# Shaping a Nanobody Interface Against a Replicative DNA Helicase

The target was the replicative DNA helicase of Bacteroides, possibly a single domain of it.

Target sequence: MSEIINPQDAELEEIILGSCLIESKAITLIADILRPEAFYNEKNLEIYATLQSMYRNGQKIDIITVKEELARRGKLEFIGGPYTLAHISGV

Starting nanobody, numbered sequentially along the chain: EVQLVESGGGVVQPGGSLRLSCVASRIDFDSALMAWYRQTPGNQRDWLATITSRGRALYADSVKGRFTVSRDNAKNTVYLQMNSLRPEDTALYYCRDELYDYWGQGTLVTVSS

Structure prediction before any mutation:
Amino acid sequence: MSEIINPQDAELEEIILGSCLIESKAITLIADILRPEAFYNEKNLEIYATLQSMYRNGQKIDIITVKEELARRGKLEFIGGPYTLAHISGV
Amino acid sequence: EVQLVESGGGVVQPGGSLRLSCVASRIDFDSALMAWYRQTPGNQRDWLATITSRGRALYADSVKGRFTVSRDNAKNTVYLQMNSLRPEDTALYYCRDELYDYWGQGTLVTVSS
Repeated sequence: MSEIINPQDAELEEIILGSCLIESKAITLIADILRPEAFYNEKNLEIYATLQSMYRNGQKIDIITVKEELARRGKLEFIGGPYTLAHISGV
Repeated sequence: EVQLVESGGGVVQPGGSLRLSCVASRIDFDSALMAWYRQTPGNQRDWLATITSRGRALYADSVKGRFTVSRDNAKNTVYLQMNSLRPEDTALYYCRDELYDYWGQGTLVTVSS
């Protein structure tokens, strides 16, 4: 069964991601509970998957490190560039 | 230890098709977020496609409509069906476990006449 958040929950998706970008502890609360599949927006799915991977690999999480990791994975353009992360972190 | 083993690469003419396979061992494949990447000499690896544990597929714009990612959880295998191949698709193709950062050793695809 699908656990995809419908489009009207897009603001919730951004709030979740923004919290992780601003407060490094946020990912520790949800990493074992929330799977990337829960995200409806494809861009948000890939951002969260990156956050979860960075957390599991012991990498520091902030806007700069997440931008760099998305770039290393060849996904920065796919998610809308650095502007997308700046926007989400301001939510 | 974790192993990801790609296969199915080879030489094909432009316009042709290939199906790549990646067999995973010693990972929780049923929960894994799997992806395909490719690399040409002197360049970073380019993301191509991601497939979630439940089969939802995401694609880079460069391959959307030509490539299809799929998985068979019973065989711990992820596939990349590549159609309408072009010379610029020539590359070393890798599969990856996106959440734990495991990579295969790659399989070479050459598209030339």

All structures and changes in binding described here were predicted by computation, not measured.

## Candidate 1: T52H

T52H was evaluated for its effect on binding, and the prediction was unfavorable. In CDR2, Thr52 had rested against target Glu37, and histidine also reached target Leu45. However, binder Thr50 switched its hydrogen bond from target Glu46 to Lys75, and packing against target Pro36 and Arg73 was lost. These shifts may have outweighed new contacts with target Phe78 and Gln52. The starting sequence remained the working design.

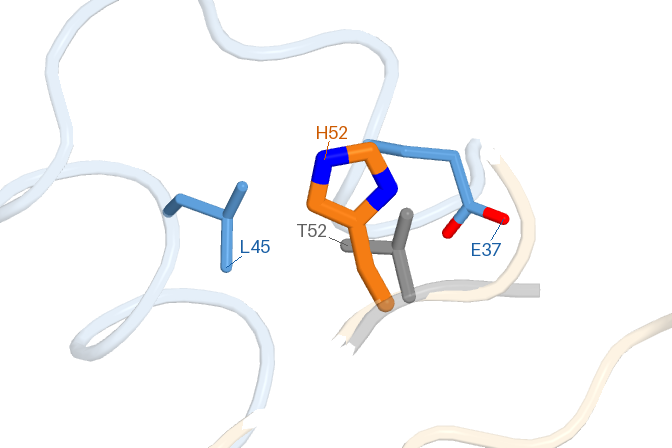
T52H beside target Glu37 and Leu45, with the old side chain gray, the new one orange and target residues blue. Each close-up shows one of several predicted models, with close polar atoms joined by dashes; the description keeps to bonds found in a majority of the models.

## Candidate 2: T52S and R54F

With T52S and R54F in place, the binder was predicted to bind more loosely. Both new CDR2 residues lay against target Glu37, and phenylalanine removed a positive charge near target Arg35. Any relief of repulsion was apparently insufficient, and the pair was dropped.

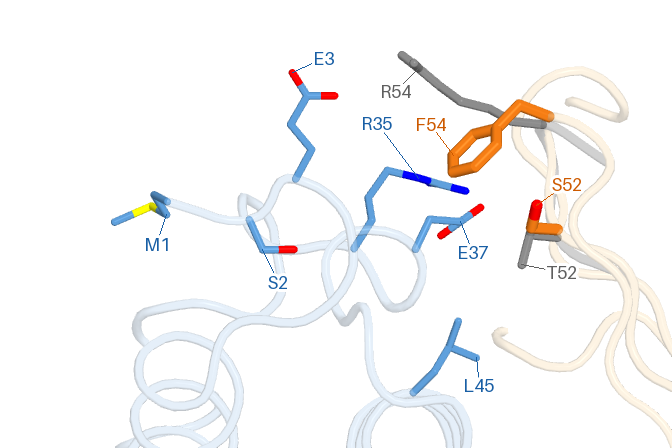
T52S and R54F with target residues including Arg35, Glu37 and Leu45.

## Candidate 3: T50H and Y100A

For this binder, T50H with Y100A was predicted to hinder binding severely. Thr50 in CDR2 had hydrogen-bonded to target Glu46, and Tyr100 in CDR3 to target Arg56. The candidate could not be placed reliably on the target and was discarded, with neither mutation separately accountable.

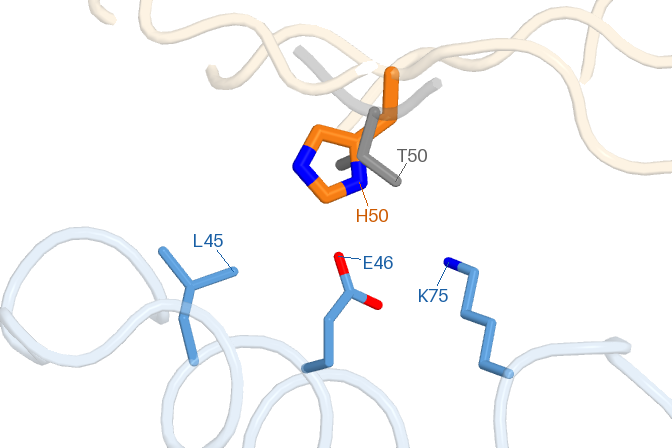
T50H near target Leu45, Glu46 and Lys75.

## Candidate 4: T52S

Introducing T52S alone lowered the predicted affinity. Serine still touched target Glu37, but binder framework residue Tyr37 lost its contact with target Arg73. Threonine's methyl group may have helped seat the binder, and Thr52 stayed.

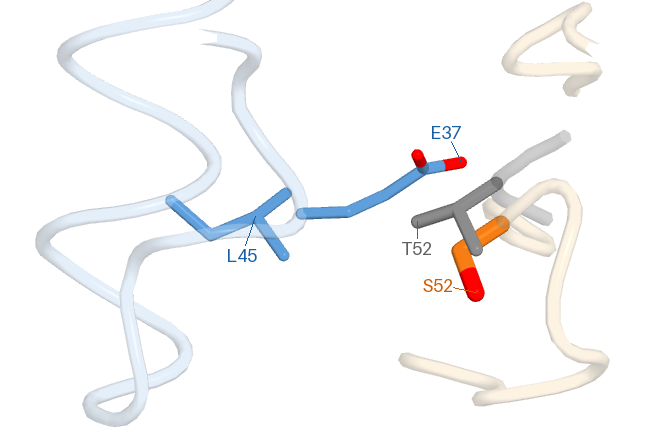
T52S beside target Glu37 and Leu45.

## Candidate 5: T50Q

When T50Q was evaluated, the prediction was strongly unfavorable. Glutamine kept the hydrogen bond to target Glu46 and added one to Lys75, while binder Leu33 left target Pro36. These contacts did not explain so large a loss, although the longer side chain may have fitted poorly. It was not retained.

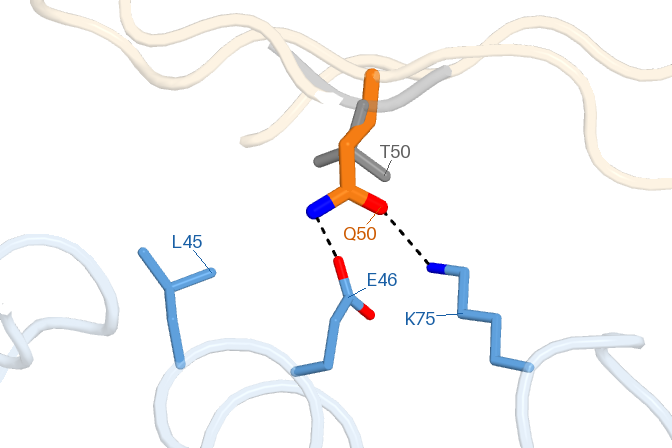
T50Q among target Leu45, Glu46 and Lys75.

## Candidate 6: E98R

Once E98R was made, the binder was expected to bind far more loosely. Glu98 in CDR3 had formed salt bridges with target Arg73 and Lys75, despite lying near target Glu46. Reversing its charge probably turned that attraction into repulsion, though no dependable model of the complex emerged. Glu98 was kept.

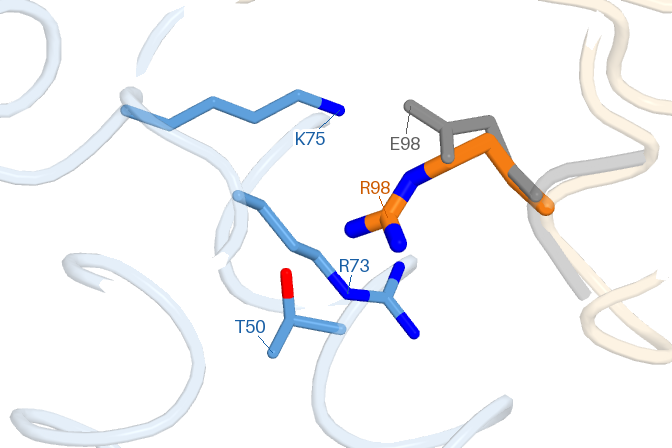
E98R laid onto the earlier design's pose, near target Thr50, Arg73 and Lys75.

## Candidate 7: R56W

In this binder, R56W hindered predicted binding. Arg56 in CDR2 had hydrogen-bonded to the backbone of target Phe39 and Tyr40, whereas tryptophan only leaned on target Leu45. Arginine is well suited to donating hydrogen bonds to backbone carbonyls, and hydrophobic contact seemed a poor substitute. The mutation was dropped.

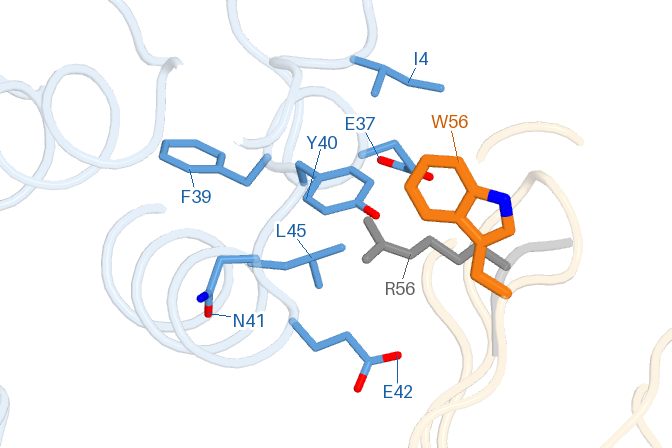
R56W with target residues including Phe39, Tyr40 and Leu45.

## Candidate 8: L58V

Introducing L58V raised the computed affinity. Leu58 in CDR2 had contacted target Glu42 and Glu46; valine met Glu42, Leu45 and Phe78. Binder Arg56 gained a hydrogen bond to the backbone of target Glu37, binder Leu99 moved from target Ala49 to Gln52, and packing on target Pro36 was lost. The shorter, branched side chain may have let the loop settle more favorably. This became the working design.

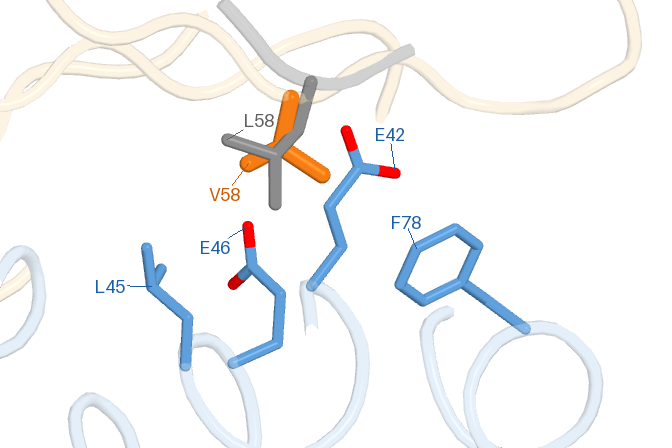
L58V among target Glu42, Leu45, Glu46 and Phe78.

## Candidate 9: R56F and Y100Q

R56F and Y100Q were assessed together, and the prediction was strongly unfavorable. Binder Arg56 had bonded to the target backbone at Glu37, Phe39 and Tyr40, which a phenylalanine side chain cannot do, and binder Tyr100 had lain against target Arg56. Without a trustworthy bound structure the cause remained uncertain, and both mutations were rejected.

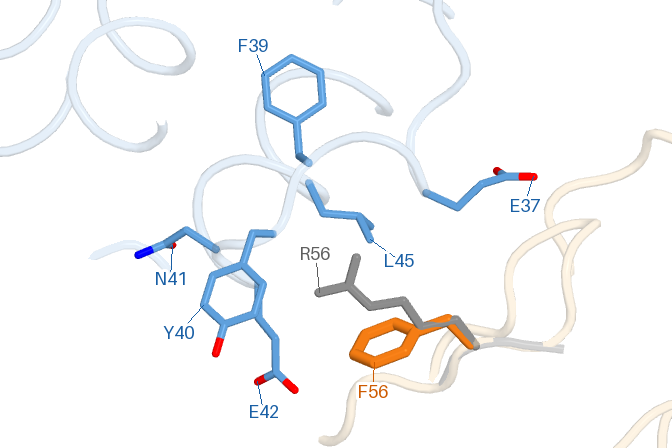
R56F laid onto the earlier design's pose, near target Glu37, Phe39, Tyr40 and Leu45.

## Candidate 10: T52N and D101F

With T52N and D101F installed, modelled binding was far looser. Position 52 lost target Glu37, and position 101 in CDR3 lost its salt bridge with target Arg72. The binder docked differently, with Asn52 on target Ile15 and Phe101 on target Ile30 and Ile33. These new contacts apparently could not replace the earlier interface, so the working design stood.

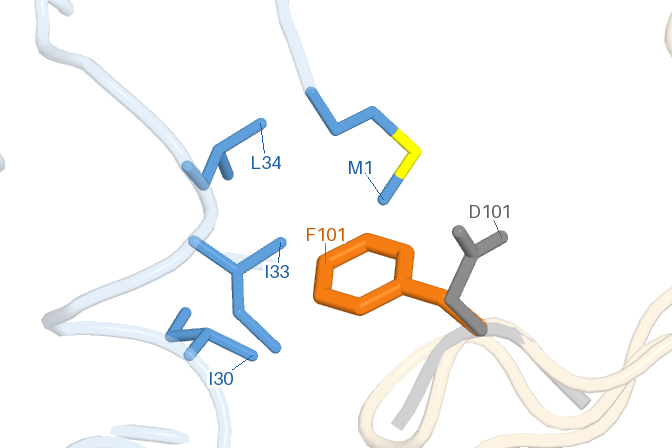
D101F near target Ile30, Ile33 and Leu34, with the old binder laid onto the new pose.

## Candidate 11: R96H

For this binder, R96H was predicted to help binding. Arg96 in CDR3 had held a positive charge close to target Arg72 and Arg73. Histidine, shorter and mostly neutral, only grazed Arg73, so the gain plausibly came from reduced repulsion. R96H joined L58V in the working design.

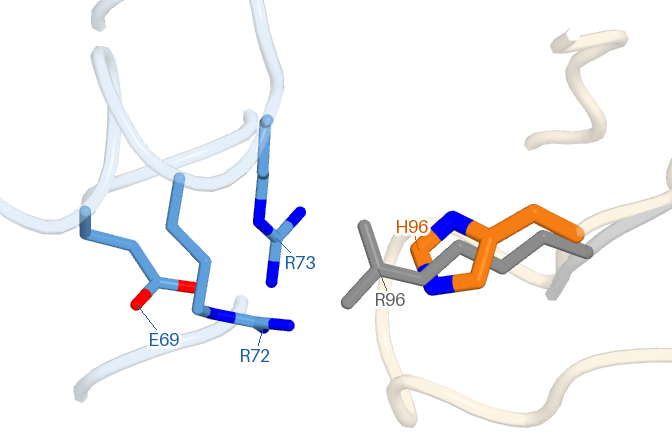
R96H near target Glu69, Arg72 and Arg73.

## Candidate 12: T52K

Introducing T52K sharply lowered the predicted affinity. Lysine kept contact with target Glu37 and added Leu45, but formed no salt bridge. Meanwhile, binder Arg56 lost its hydrogen bonds to the backbone of target Glu37, Phe39 and Tyr40. The long, positive lysine may have displaced that arginine, and it was not carried forward.

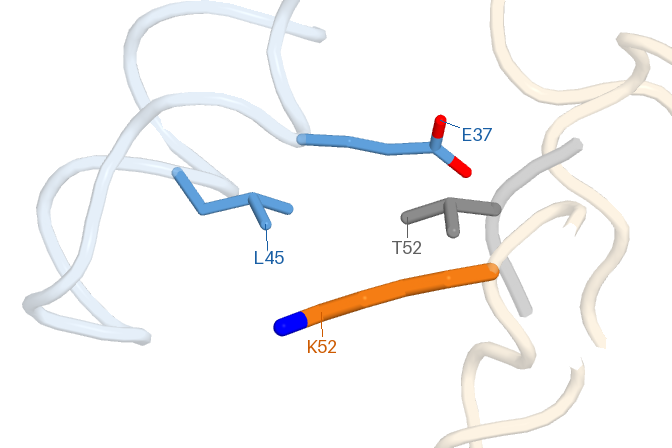
T52K beside target Glu37 and Leu45.

## Candidate 13: L99K and D101S

The CDR3 pair L99K and D101S was evaluated, and the computed effect was unfavorable. Lys99 kept a main-chain hydrogen bond to target Ser53, but lost that to Asn57 and traded packing on target Gln52 for Arg56. Ser101 gave up the salt bridge with target Arg72. Either change could have been responsible, and neither was kept.

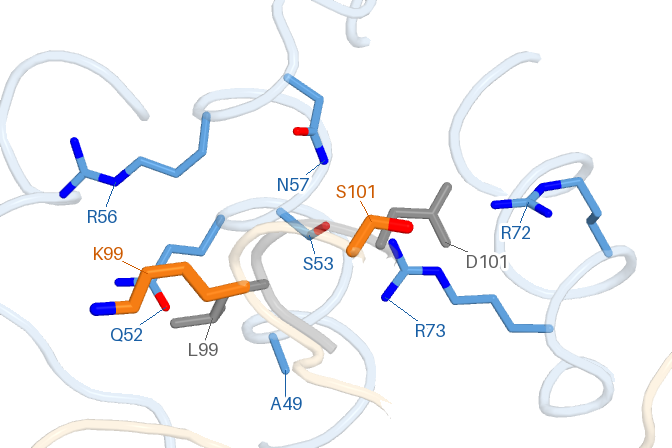
L99K and D101S with target residues including Gln52, Ser53, Arg56, Asn57 and Arg72.

## Candidate 14: L33A and T52H

Once L33A and T52H were combined, the binder was predicted to bind more tightly. Leu33 in CDR1 had only brushed target Pro36 and Ala49, and alanine made no lasting contact. His52 touched target Glu37 and Leu45, as in candidate 1, but now also hydrogen-bonded to Glu46. Binder Thr50 switched from target Glu46 to Lys75, while framework Tyr37 bonded to the backbone of target Arg73 and framework Trp47 reached target Gly74.

Alanine may have made room for histidine, but L58V and R96H were also new since candidate 1, so the cause was not isolated. Both mutations entered the working design.

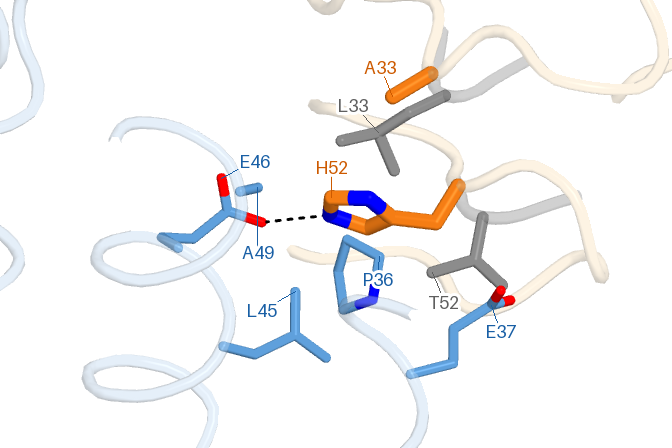
L33A and T52H near target Pro36, Glu37, Leu45, Glu46 and Ala49.

## Candidate 15: R54K

For this binder, R54K was roughly neutral in predicted binding. Like arginine, lysine lay against target Arg35 and Glu37, bonded to Glu37 through its main chain and kept a positive charge near Arg35. The working design retained Arg54.

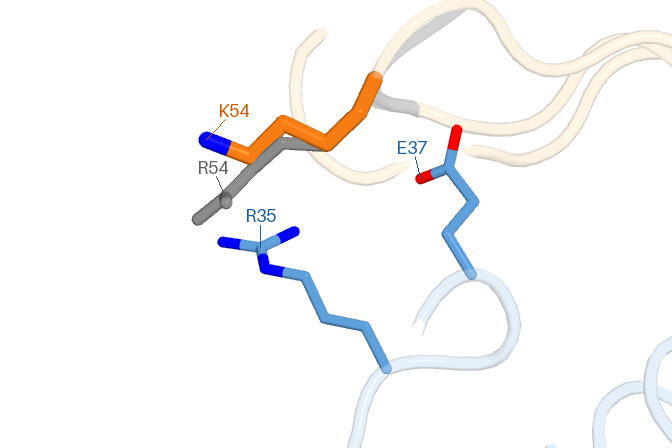
R54K beside target Arg35 and Glu37.

## Candidate 16: H96I and Y100I

Introducing H96I and Y100I left the expected affinity about the same. His96 had made only glancing contact with target Arg73, as had Tyr100 with target Arg56 and Asn57, and neither isoleucine engaged the target steadily. A new salt bridge from binder Lys64 to target Glu42 may have offset lost main-chain hydrogen bonds. The pair was not adopted.

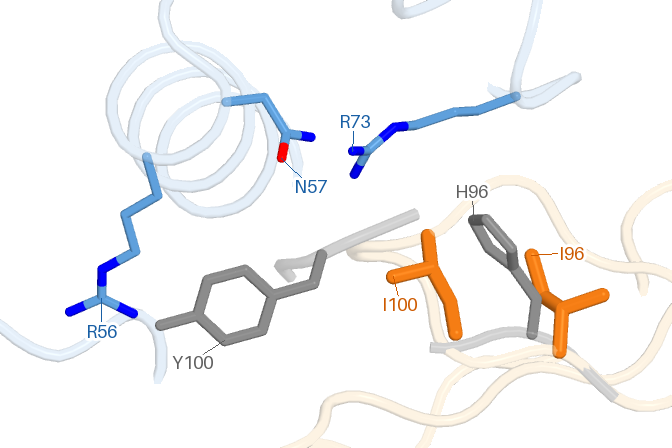
H96I and Y100I near target Arg56, Asn57 and Arg73.

## Candidate 17: T50S and S53K

T50S and S53K were tested together in CDR2, and the prediction was strongly unfavorable. Binder Thr50 had bonded to target Lys75, while binder Ser53 had skimmed target Arg35 and Glu37. Lysine may have crowded this spot, but the modelled placement was too uncertain to tell. Both were discarded.

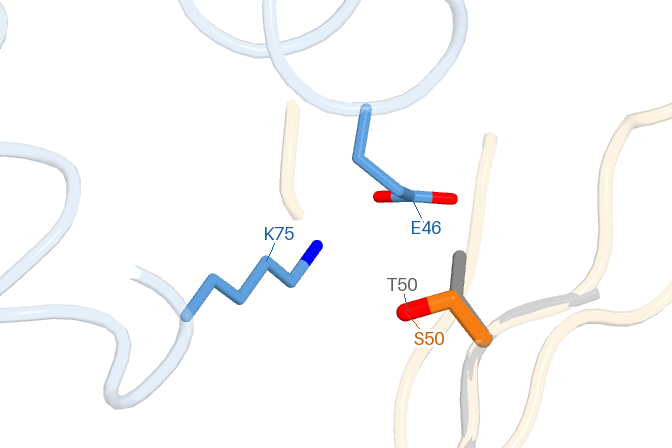
T50S laid onto the earlier design's pose, near target Glu46 and Lys75.

## Candidate 18: D101N

With D101N in place, the binder was predicted to bind much as before. Aspartate had formed a salt bridge with target Arg72 while lying near the like charge of Glu69. Asparagine exchanged both for a hydrogen bond to target Arg73, apparently an even trade. Asp101 remained.

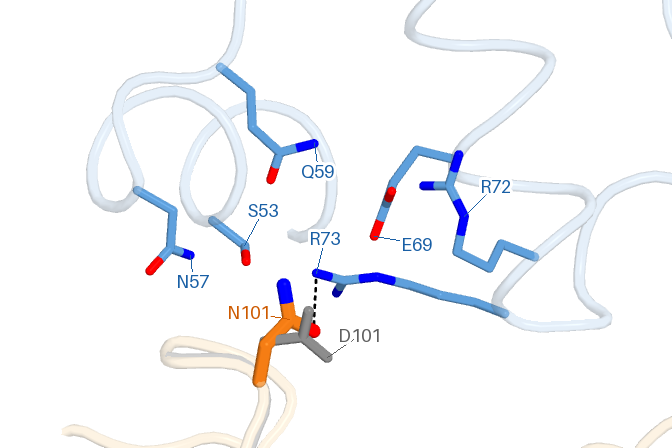
D101N with target residues including Glu69, Arg72 and Arg73.

## Candidate 19: S53Y and V58R

For this binder, S53Y with V58R greatly hindered predicted binding. Tyr53 rested on target Arg35, and Arg58 added a salt bridge with target Glu46 to valine's contacts. Yet binder Gly55 and Arg56 lost their main-chain hydrogen bonds to target Glu37, suggesting that the added bulk unseated CDR2. The pair was rejected.

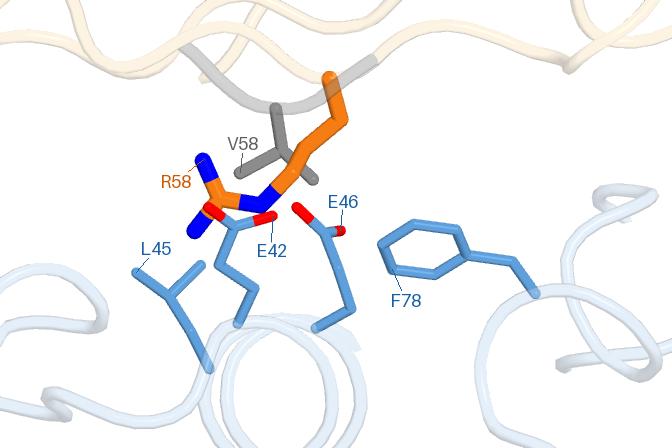
V58R among target Glu42, Leu45, Glu46 and Phe78.

## The final design

Candidate 14, carrying L33A, T52H, L58V and R96H, was the best overall. Its interface was modelled with confidence, and its predicted binding was far better than that of the starting nanobody.

Final sequence: EVQLVESGGGVVQPGGSLRLSCVASRIDFDSAAMAWYRQTPGNQRDWLATIHSRGRAVYADSVKGRFTVSRDNAKNTVYLQMNSLRPEDTALYYCHDELYDYWGQGTLVTVSS

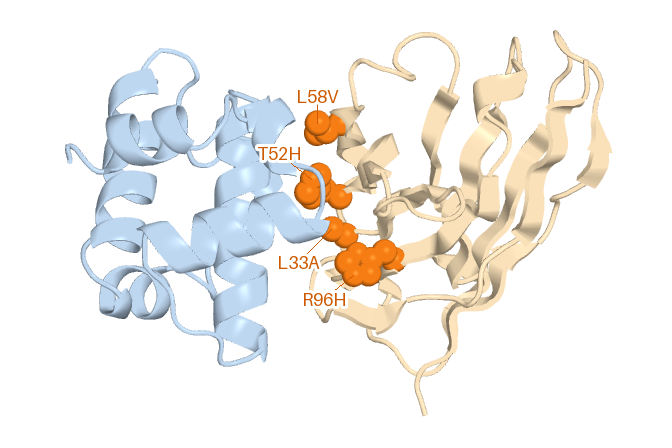
The final complex, with the target pale blue, the binder pale orange and side chains that differ from the start as orange spheres.

## What this target wants from a binder

The predictions favored a closely fitted CDR2, with arginine at 56 to bond to the backbone of target Phe39 and Tyr40, compact valine at 58 against target Glu42 and Phe78, and threonine at 50. Histidine at 52, bonding to target Glu46, was favored only in the company of Ala33, Val58 and His96. Framework Tyr37 and Trp47, never varied, supplied aromatic contacts around target Arg73, Lys75 and Phe78.

In CDR3, the predictions favored glutamate at 98 facing target Lys75, and a mostly neutral residue at 96 near target Arg72 and Arg73. Binder Leu99 provided packing and main-chain hydrogen bonds. Position 101 accepted aspartate or asparagine, and 96 and 100 jointly tolerated isoleucine.

The predictions disfavored positive charge at binder positions 52 and 98, aromatic replacements at 56 and larger side chains at 50. Bulky residues at 53 and 58 also fared poorly, though only in paired mutations. Added contacts did not improve predicted binding when they came at the cost of the hydrogen bonds from binder Arg56 to target Phe39 and Tyr40.